Antibody Fv variants against a family 25 carbohydrate-binding module

The target is a carbohydrate binding module family 25 domain-containing protein from Bacillota.

Target sequence: MIQGWSDTPKGVEVRPAGFNEVNIIYNGLLAKSGADQVYLHCGFGDPKNWQNVNTIKMERTQRGWESTLRMQNGMMSFCFKDSANNWDNNNGYNWTVRA

Starting Fv, with heavy (HC) and light (LC) chains each numbered sequentially: VH: EVQLVQSGAEVKKPGSSVKVSCKASGYTFTRYPHSWVRQAPGQGLEWMGEIFLFLNLTYYAQKFQGRVTITADESTSTAYMELSSLRSEDTAVYYCARNSLVKGGFPYWGQGTLVTVSS VL: NFMLTQPHSVSESPGKTVTISCTRSSGSISSSSVQWYQQRPGSAPTTVIYRNSNRPSGVPDRFSGSIDSSSNSASLTISGLKTEDEADYYCQSYDDSVLEYVFGGGTKLTVL

Modelled complex:
Amino acid sequence: MIQGWSDTPKGVEVRPAGFNEVNIIYNGLLAKSGADQVYLHCGFGDPKNWQNVNTIKMERTQRGWESTLRMQNGMMSFCFKDSANNWDNNNGYNWTVRA
Amino acid sequence: EVQLVQSGAEVKKPGSSVKVSCKASGYTFTRYPHSWVRQAPGQGLEWMGEIFLFLNLTYYAQKFQGRVTITADESTSTAYMELSSLRSEDTAVYYCARNSLVKGGFPYWGQGTLVTVSS
Amino acid sequence: NFMLTQPHSVSESPGKTVTISCTRSSGSISSSSVQWYQQRPGSAPTTVIYRNSNRPSGVPDRFSGSIDSSSNSASLTISGLKTEDEADYYCQSYDDSVLEYVFGGGTKLTVL
Repeated sequence: MIQGWSDTPKGVEVRPAGFNEVNIIYNGLLAKSGADQVYLHCGFGDPKNWQNVNTIKMERTQRGWESTLRMQNGMMSFCFKDSANNWDNNNGYNWTVRA
Repeated sequence: EVQLVQSGAEVKKPGSSVKVSCKASGYTFTRYPHSWVRQAPGQGLEWMGEIFLFLNLTYYAQKFQGRVTITADESTSTAYMELSSLRSEDTAVYYCARNSLVKGGFPYWGQGTLVTVSS
Repeated sequence: NFMLTQPHSVSESPGKTVTISCTRSSGSISSSSVQWYQQRPGSAPTTVIYRNSNRPSGVPDRFSGSIDSSSNSASLTISGLKTEDEADYYCQSYDDSVLEYVFGGGTKLTVL
């Protein structure tokens, strides 16, 4: 159902992780700048008016910073922050995944 | 070039409110968070809160929760800070600042707005 | 909630080296990056160090920043002091447990 994709220049990868789940792998600007903790900031619905907003502590693995999430119906929008309140929001466009 | 230009100095009575504006230019306003920081005479810097329009985020320092309101207008690239129930200890210079996205802290500051609270 | 403690004042002669400390009261200094600002009287602060040790473009290399985990502190070091370095200096970090930026109390640098 969910198709994976990569934004390799920006260090974002989305993989299907079973039924109605996605795995997000991050190696972008915050990771390259030496962030000691990265968070996934995500929401659902209209990309210009996020619903059910959540900030999720990502796990550091051999692939980078990772989270696995259960998708709600429709679109998920997301970006990243670190423990120093820095953001990587794709130059203001964010990233999206459709269920 | 990045610029933040604030509204002029104000004199207020205790119990009233003040609203300071901060007009941004030289960048896409909504792509960065904006913060308000104050400095009482002879005192240090004190962060009050931030707004980040692209993410619909507004956060306030606990000390100011309930008295401060931070807003912004994308169409005019202007951030606002309103502080209510003013007291003499709120006499300070109020700065707006643009947060960094990836480098940390506040790379750009407005010129400051002196707010004097006196009877 | 943590505090950042700086000495109230430091002084040193032109050409010498000064170090300004910034000690974090609880939690690790390394859990968030530290910025340093210079503020001259009547002016807004300007960044001299970001992310612990980086200089913005235009800041002389005689300004340096460092972290010491054993004392739980950050330091701003200014070598080859000039009279123009006379200013107030603030460290700043971020407390992600309460989502607040934290400034140190500030240090007045006098160049004699």

All structures and effects described here come from computational prediction, with no laboratory measurement.

Candidate 1. Under HC L55I, the interface is predicted to become neither stronger nor weaker. In CDR-H2, HC Leu55 rests against target Trp50, Cys79 and Trp87. Isoleucine keeps these partners and adds target His41, through both packing and a hydrogen bond from its own backbone. HC Asn56 gains a hydrogen bond to the backbone of target Trp50, while HC Phe54 loses contact with target Gly92. The changes may offset one another, and the starting Fv remains the parent sequence.

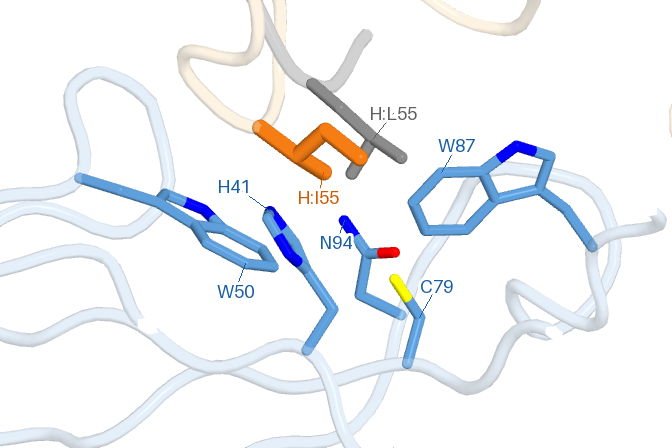
HC L55I, with the old side chain gray, the new one orange, and target residues including His41, Trp50 and Trp87 blue. Throughout, dashed lines are the polar contacts of just the one model drawn; the text counts only contacts that most of the models share.

Candidate 2. Introducing LC Y94L decreases predicted affinity. In CDR-L3, LC Tyr94 lies against target Ala84 and Asn85, whereas the leucine variant cannot be placed reliably on the target. Leucine is hydrophobic but probably cannot replace the broad, flat face of the ring. Tyrosine stays.

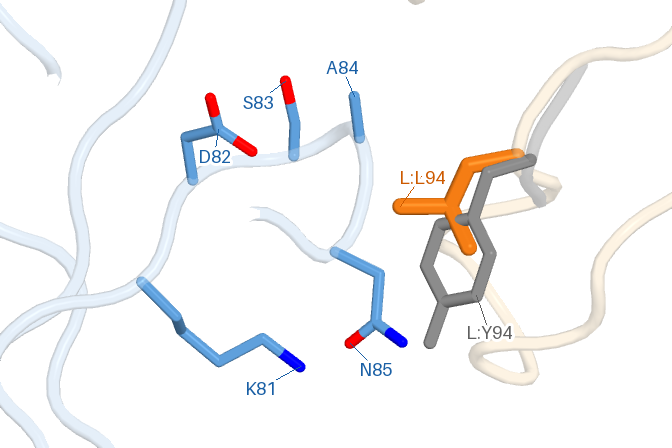
LC Y94L, overlaid on the parent pose near target Ala84 and Asn85.

Candidate 3. With LC Y94H, the direction of modelled binding is steeply downward. No dependable complex emerges to show what becomes of the packing on target Ala84 and Asn85. Histidine is smaller and more polar than tyrosine, so an aromatic ring alone appears insufficient. The mutation is dropped.

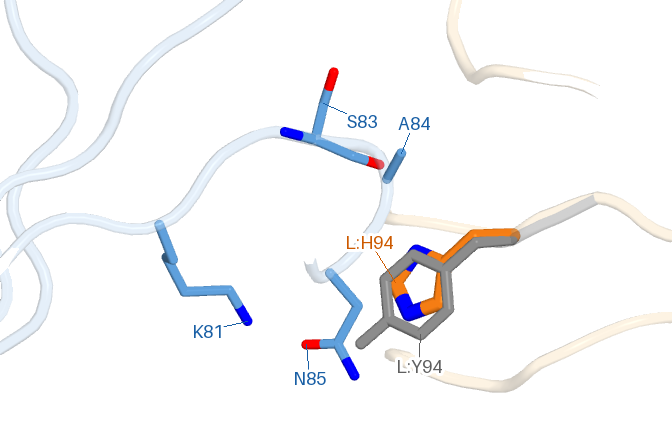
LC Y94H, overlaid on the parent pose near target Ser83, Ala84 and Asn85.

Candidate 4. LC Y101L is likely detrimental to binding, relative to the parent sequence. LC Tyr101, also in CDR-L3, both packs against target Asn85 and hydrogen-bonds to it. The variant's geometry is uncertain, but leucine has neither the ring nor the hydroxyl, which plausibly accounts for the loss. Tyrosine is retained.

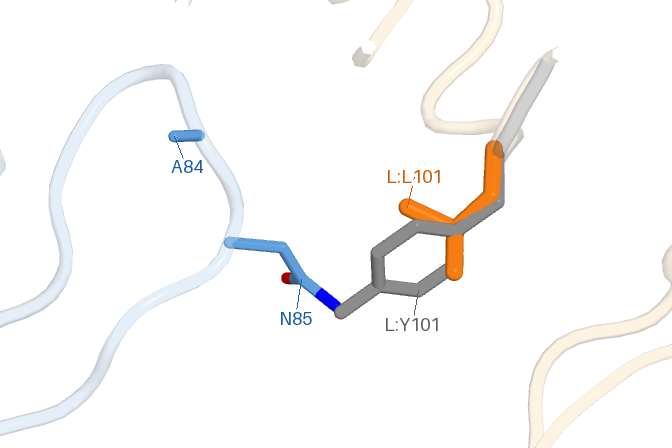
LC Y101L, overlaid on the parent pose beside target Ala84 and Asn85.

Candidate 5. In predicted binding, HC G104Q makes the Fv far inferior to the parent sequence. The backbone of HC Gly104, in CDR-H3, hydrogen-bonds to target Asn86, and with glutamine no clear binding mode is found. Glycine fits tight spaces and allows unusual backbone angles, so a long side chain may crowd the site or reshape the loop. Glycine stays.

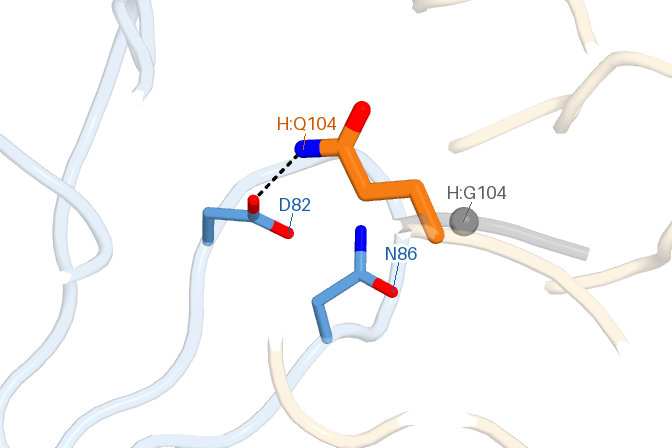
HC G104Q with target Asp82 and Asn86.

Candidate 6. In a word, the forecast for HC L57D is worse. HC Leu57, in CDR-H2, leans on target Trp87, while the aspartate variant has no trustworthy placement. A short, charged side chain may give up that hydrophobic contact without reaching a polar partner. The parent sequence is unchanged.

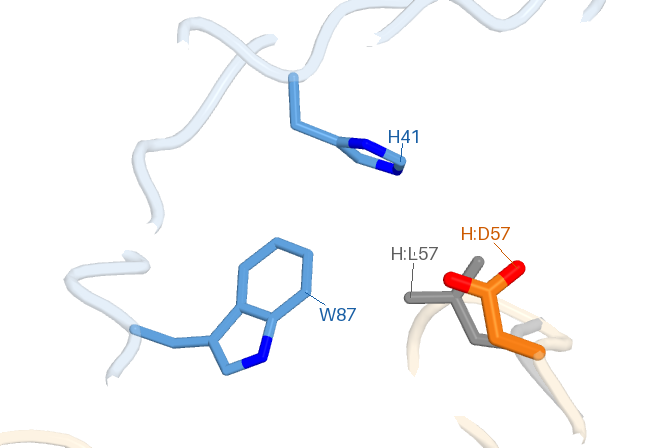
HC L57D with target His41 and Trp87.

Candidate 7. Under LC S33M, the interface is expected to become much weaker. LC Ser33, in CDR-L1, only grazes target Ala84, and the methionine variant yields no reliable complex. So slight a contact does not explain so large a loss, although methionine may simply be too bulky here. Serine is kept.

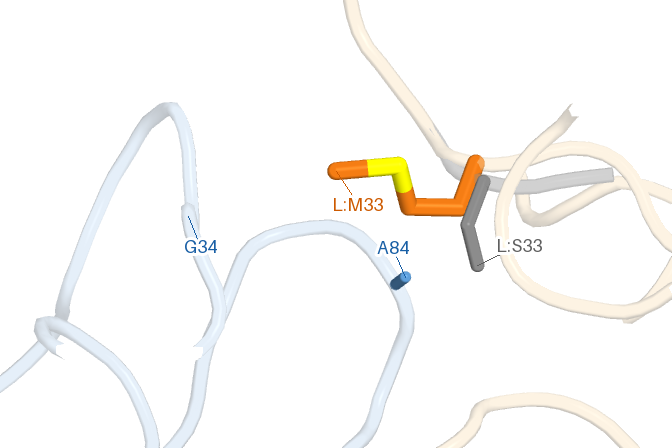
LC S33M with target Gly34 and Ala84.

Candidate 8. Introducing HC L57E greatly increases predicted affinity. Leucine's packing on target Trp87 gives way to a hydrogen bond between glutamate and target His41. Glutamate is one methylene longer than aspartate, which suggests that reach matters more than charge alone. Neighbouring changes may contribute too. HC Phe54 now lies against target Trp87, its backbone hydrogen-bonds to target Asn94, and the backbone of HC Arg31 bonds to target Asn89, although HC Leu55 loses target Cys79. This candidate becomes the parent sequence.

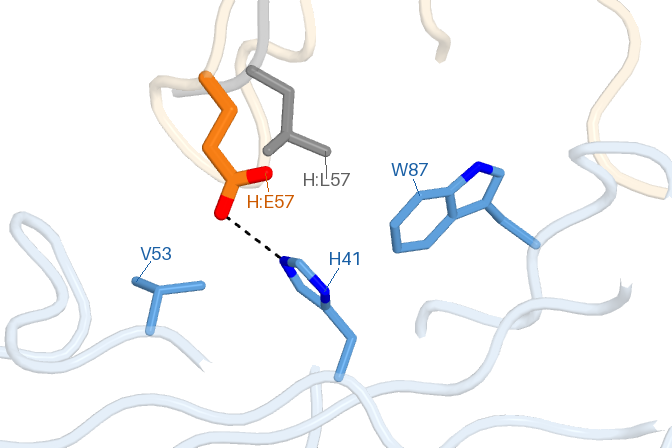
HC L57E with target His41, Val53 and Trp87.

Candidate 9. HC L101I sends computed binding sharply downward. In CDR-H3, HC Leu101 forms a backbone-to-backbone hydrogen bond with target Trp87 and packs against target Asn89. The isoleucine variant's contacts cannot be assigned with confidence. Its branch sits closer to the main chain and may disturb that pairing, so the equal size of the two residues could be misleading. Leucine stays.

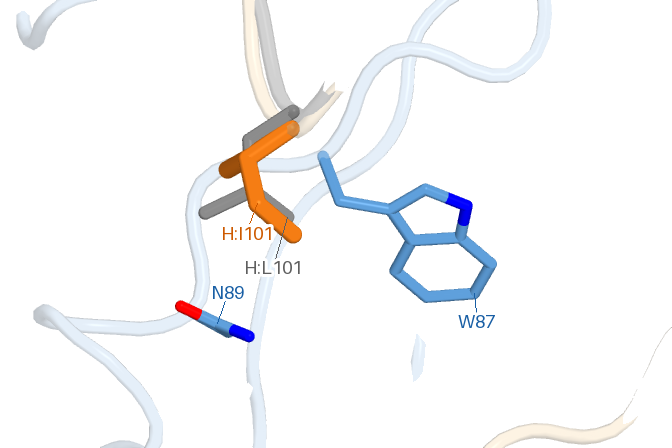
HC L101I with target Trp87 and Asn89.

Candidate 10. LC Y94Q is predicted to be highly detrimental to binding. The tyrosine covers target Ala84 and Asn85, and replacing it again leaves the complex ill defined. Flexible, polar glutamine falls short as leucine and histidine do, suggesting that this patch favors a large aromatic surface. The mutation is not carried forward.

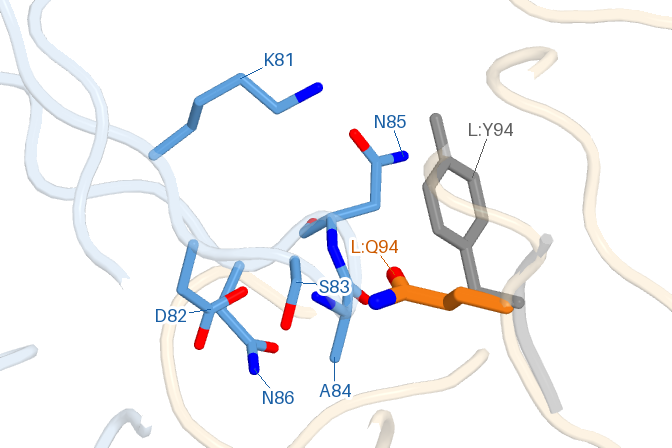
LC Y94Q, overlaid on the parent pose along target Lys81 to Asn86.

Candidate 11. HC E57T is expected to make the Fv a far poorer binder than the parent sequence. It removes the glutamate that hydrogen-bonds to target His41, and no convincing arrangement takes its place. Threonine is polar but short and, like aspartate, probably cannot span the gap. Glutamate is retained.

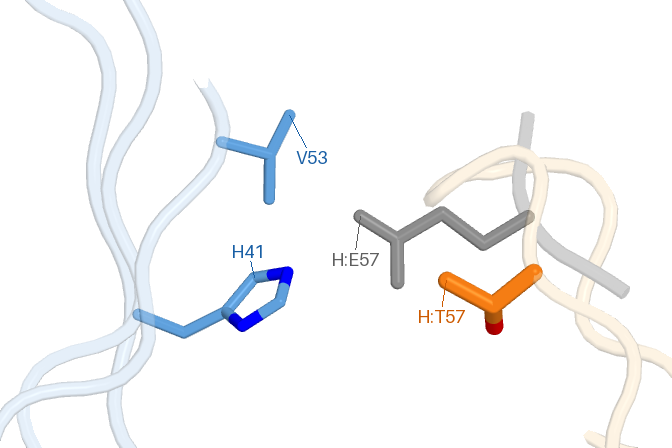
HC E57T with target His41 and Val53.

Candidate 12. Put briefly, the prediction for HC F54R is much worse. HC Phe54, in CDR-H2, nestles against target Trp87, Asn89 and Gly92, with its backbone bonded to target Asn94. The arginine variant's position is unresolved. A flexible cation is costly to bury and presumably substitutes poorly for a nonpolar ring beside tryptophan. Phenylalanine stays.

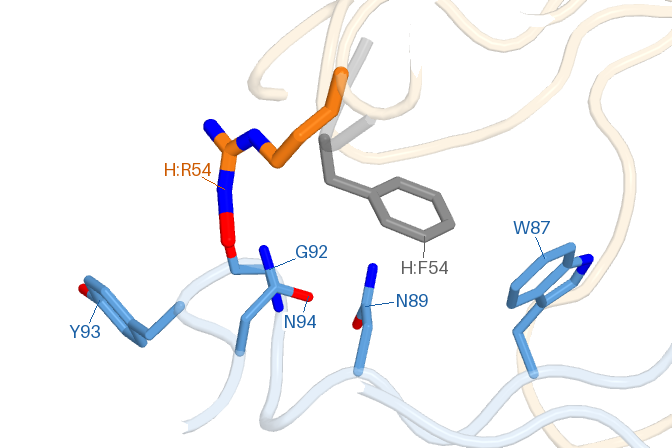
HC F54R with target Trp87, Asn89, Gly92 and Asn94.

Candidate 13. Under HC R31Y, the modelled interface becomes far weaker. HC Arg31, in CDR-H1, hydrogen-bonds through its backbone to target Asn89 and through its side chain to the backbone of target Asn91, while lying along target Asn91 and Gly92. Tyrosine gives no dependable pose, and its rigid ring probably cannot follow this loop or donate hydrogen bonds as arginine does. Arginine is kept.

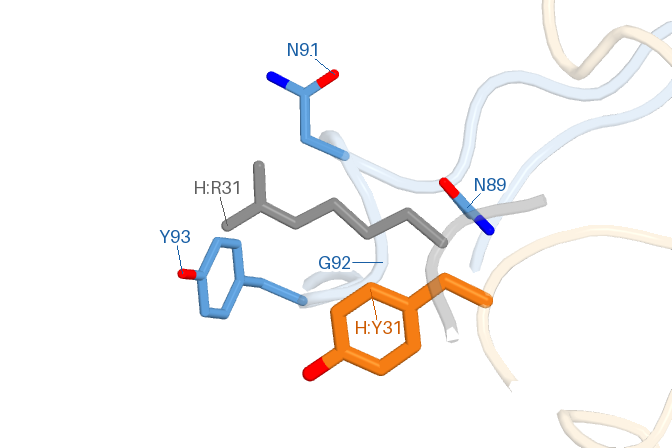
HC R31Y with target Asn89, Asn91, Gly92 and Tyr93.

Candidate 14. Introducing LC R51N greatly decreases predicted affinity. LC Arg51, in CDR-L2, hydrogen-bonds to the backbone of target Ser33, whereas asparagine makes no persistent contact with the target. The salt bridge between LC Asp96 and target Lys81 also disappears. Asparagine seems too short to hold this part of the site, and the parent sequence stands.

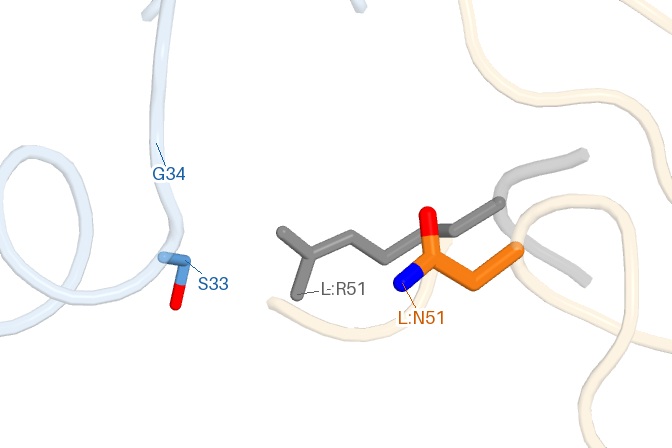
LC R51N with target Ser33 and Gly34.

Candidate 15. With HC L55I, now alongside HC Glu57, the direction of predicted binding is upward. Leucine and isoleucine both touch target His41, Trp50 and Trp87, and the salt bridge from LC Asp96 to target Lys81 is lost, so the contacts do not explain the gain. Since the same mutation is neutral in candidate 1, isoleucine's shape may fit better once glutamate is nearby. HC L55I+L57E becomes the parent sequence.

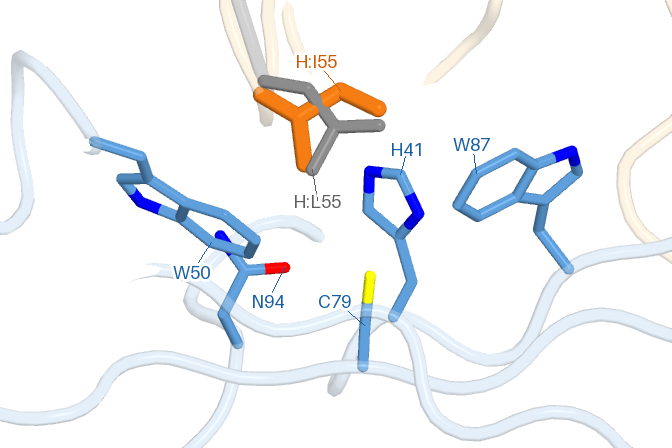
HC L55I with target His41, Trp50, Cys79 and Trp87.

Candidate 16. HC F52V is likely beneficial for binding, relative to the parent sequence. At this CDR-H2 position, valine keeps phenylalanine's contact with target Trp87. Hydrogen bonds appear from LC Tyr94 to target Asn85 and from LC Asp96 to target Tyr39, while HC Phe54 loses target Gly92. The smaller side chain may let the light chain settle more favorably against the target. The mutation joins the parent sequence.

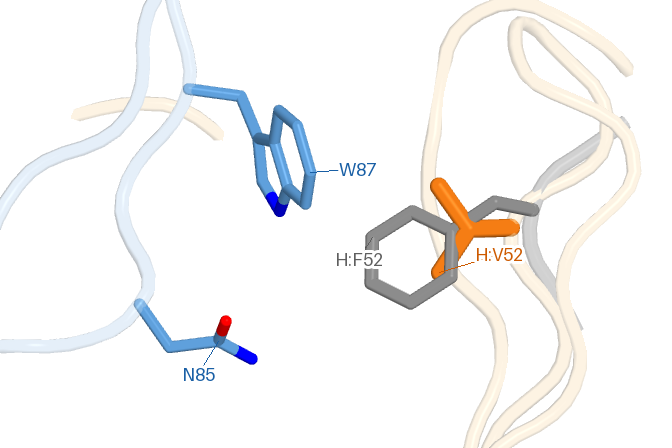
HC F52V with target Asn85 and Trp87.

Candidate 17. In computed binding, LC S30N leaves the Fv about on par with the parent sequence. Serine and asparagine alike only brush target Asp36 from CDR-L1, so exchanging these small polar residues probably matters little. Serine is retained.

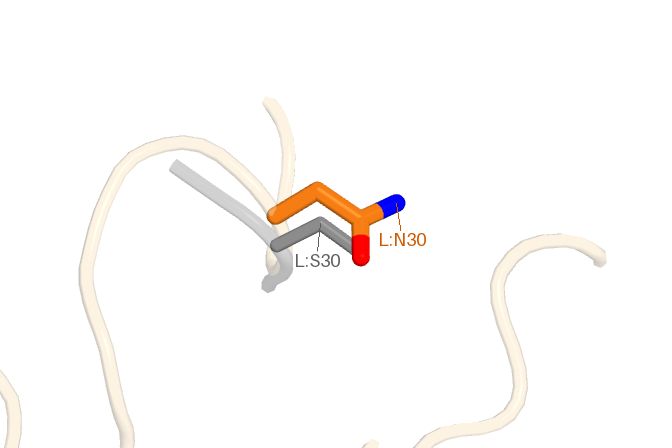
LC S30N, with no target residue near enough to be drawn.

The best design overall is candidate 16, HC F52V+L55I+L57E, which is predicted to bind far better than the starting Fv.

Final sequence: VH: EVQLVQSGAEVKKPGSSVKVSCKASGYTFTRYPHSWVRQAPGQGLEWMGEIVLFINETYYAQKFQGRVTITADESTSTAYMELSSLRSEDTAVYYCARNSLVKGGFPYWGQGTLVTVSS VL: NFMLTQPHSVSESPGKTVTISCTRSSGSISSSSVQWYQQRPGSAPTTVIYRNSNRPSGVPDRFSGSIDSSSNSASLTISGLKTEDEADYYCQSYDDSVLEYVFGGGTKLTVL

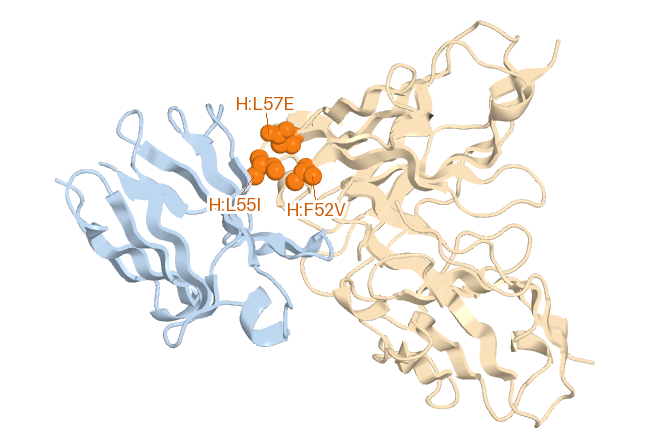
The final complex, with the target pale blue, the Fv pale orange and the side chains of HC F52V+L55I+L57E as orange spheres.

The predictions favor a hydrophobic CDR-H2 surface around target Trp87, with compact valine at HC 52, phenylalanine at HC 54 and isoleucine at HC 55, which also meets target His41 and Trp50. Isoleucine's advantage appears only with glutamate at HC 57, a residue preferred there over leucine, aspartate and threonine. Long, basic arginines are favored at HC 31, beside target Asn91, and at LC 51. Neither HC Glu57 nor LC Arg51 shows a steady contact in the final model, so the case for them rests on the earlier comparisons.

Along target Ala84 to Trp87, the predictions favor tyrosines at LC 94 and LC 101 for packing and hydrogen bonding to target Asn85, together with the backbone hydrogen bonds of HC Leu101 and HC Gly104. They disfavor smaller replacements for those tyrosines, bulk at HC 104 or LC 33, branching near the backbone at HC 101, a positive charge at HC 54, tyrosine at HC 31, and short polar side chains at HC 57 or LC 51.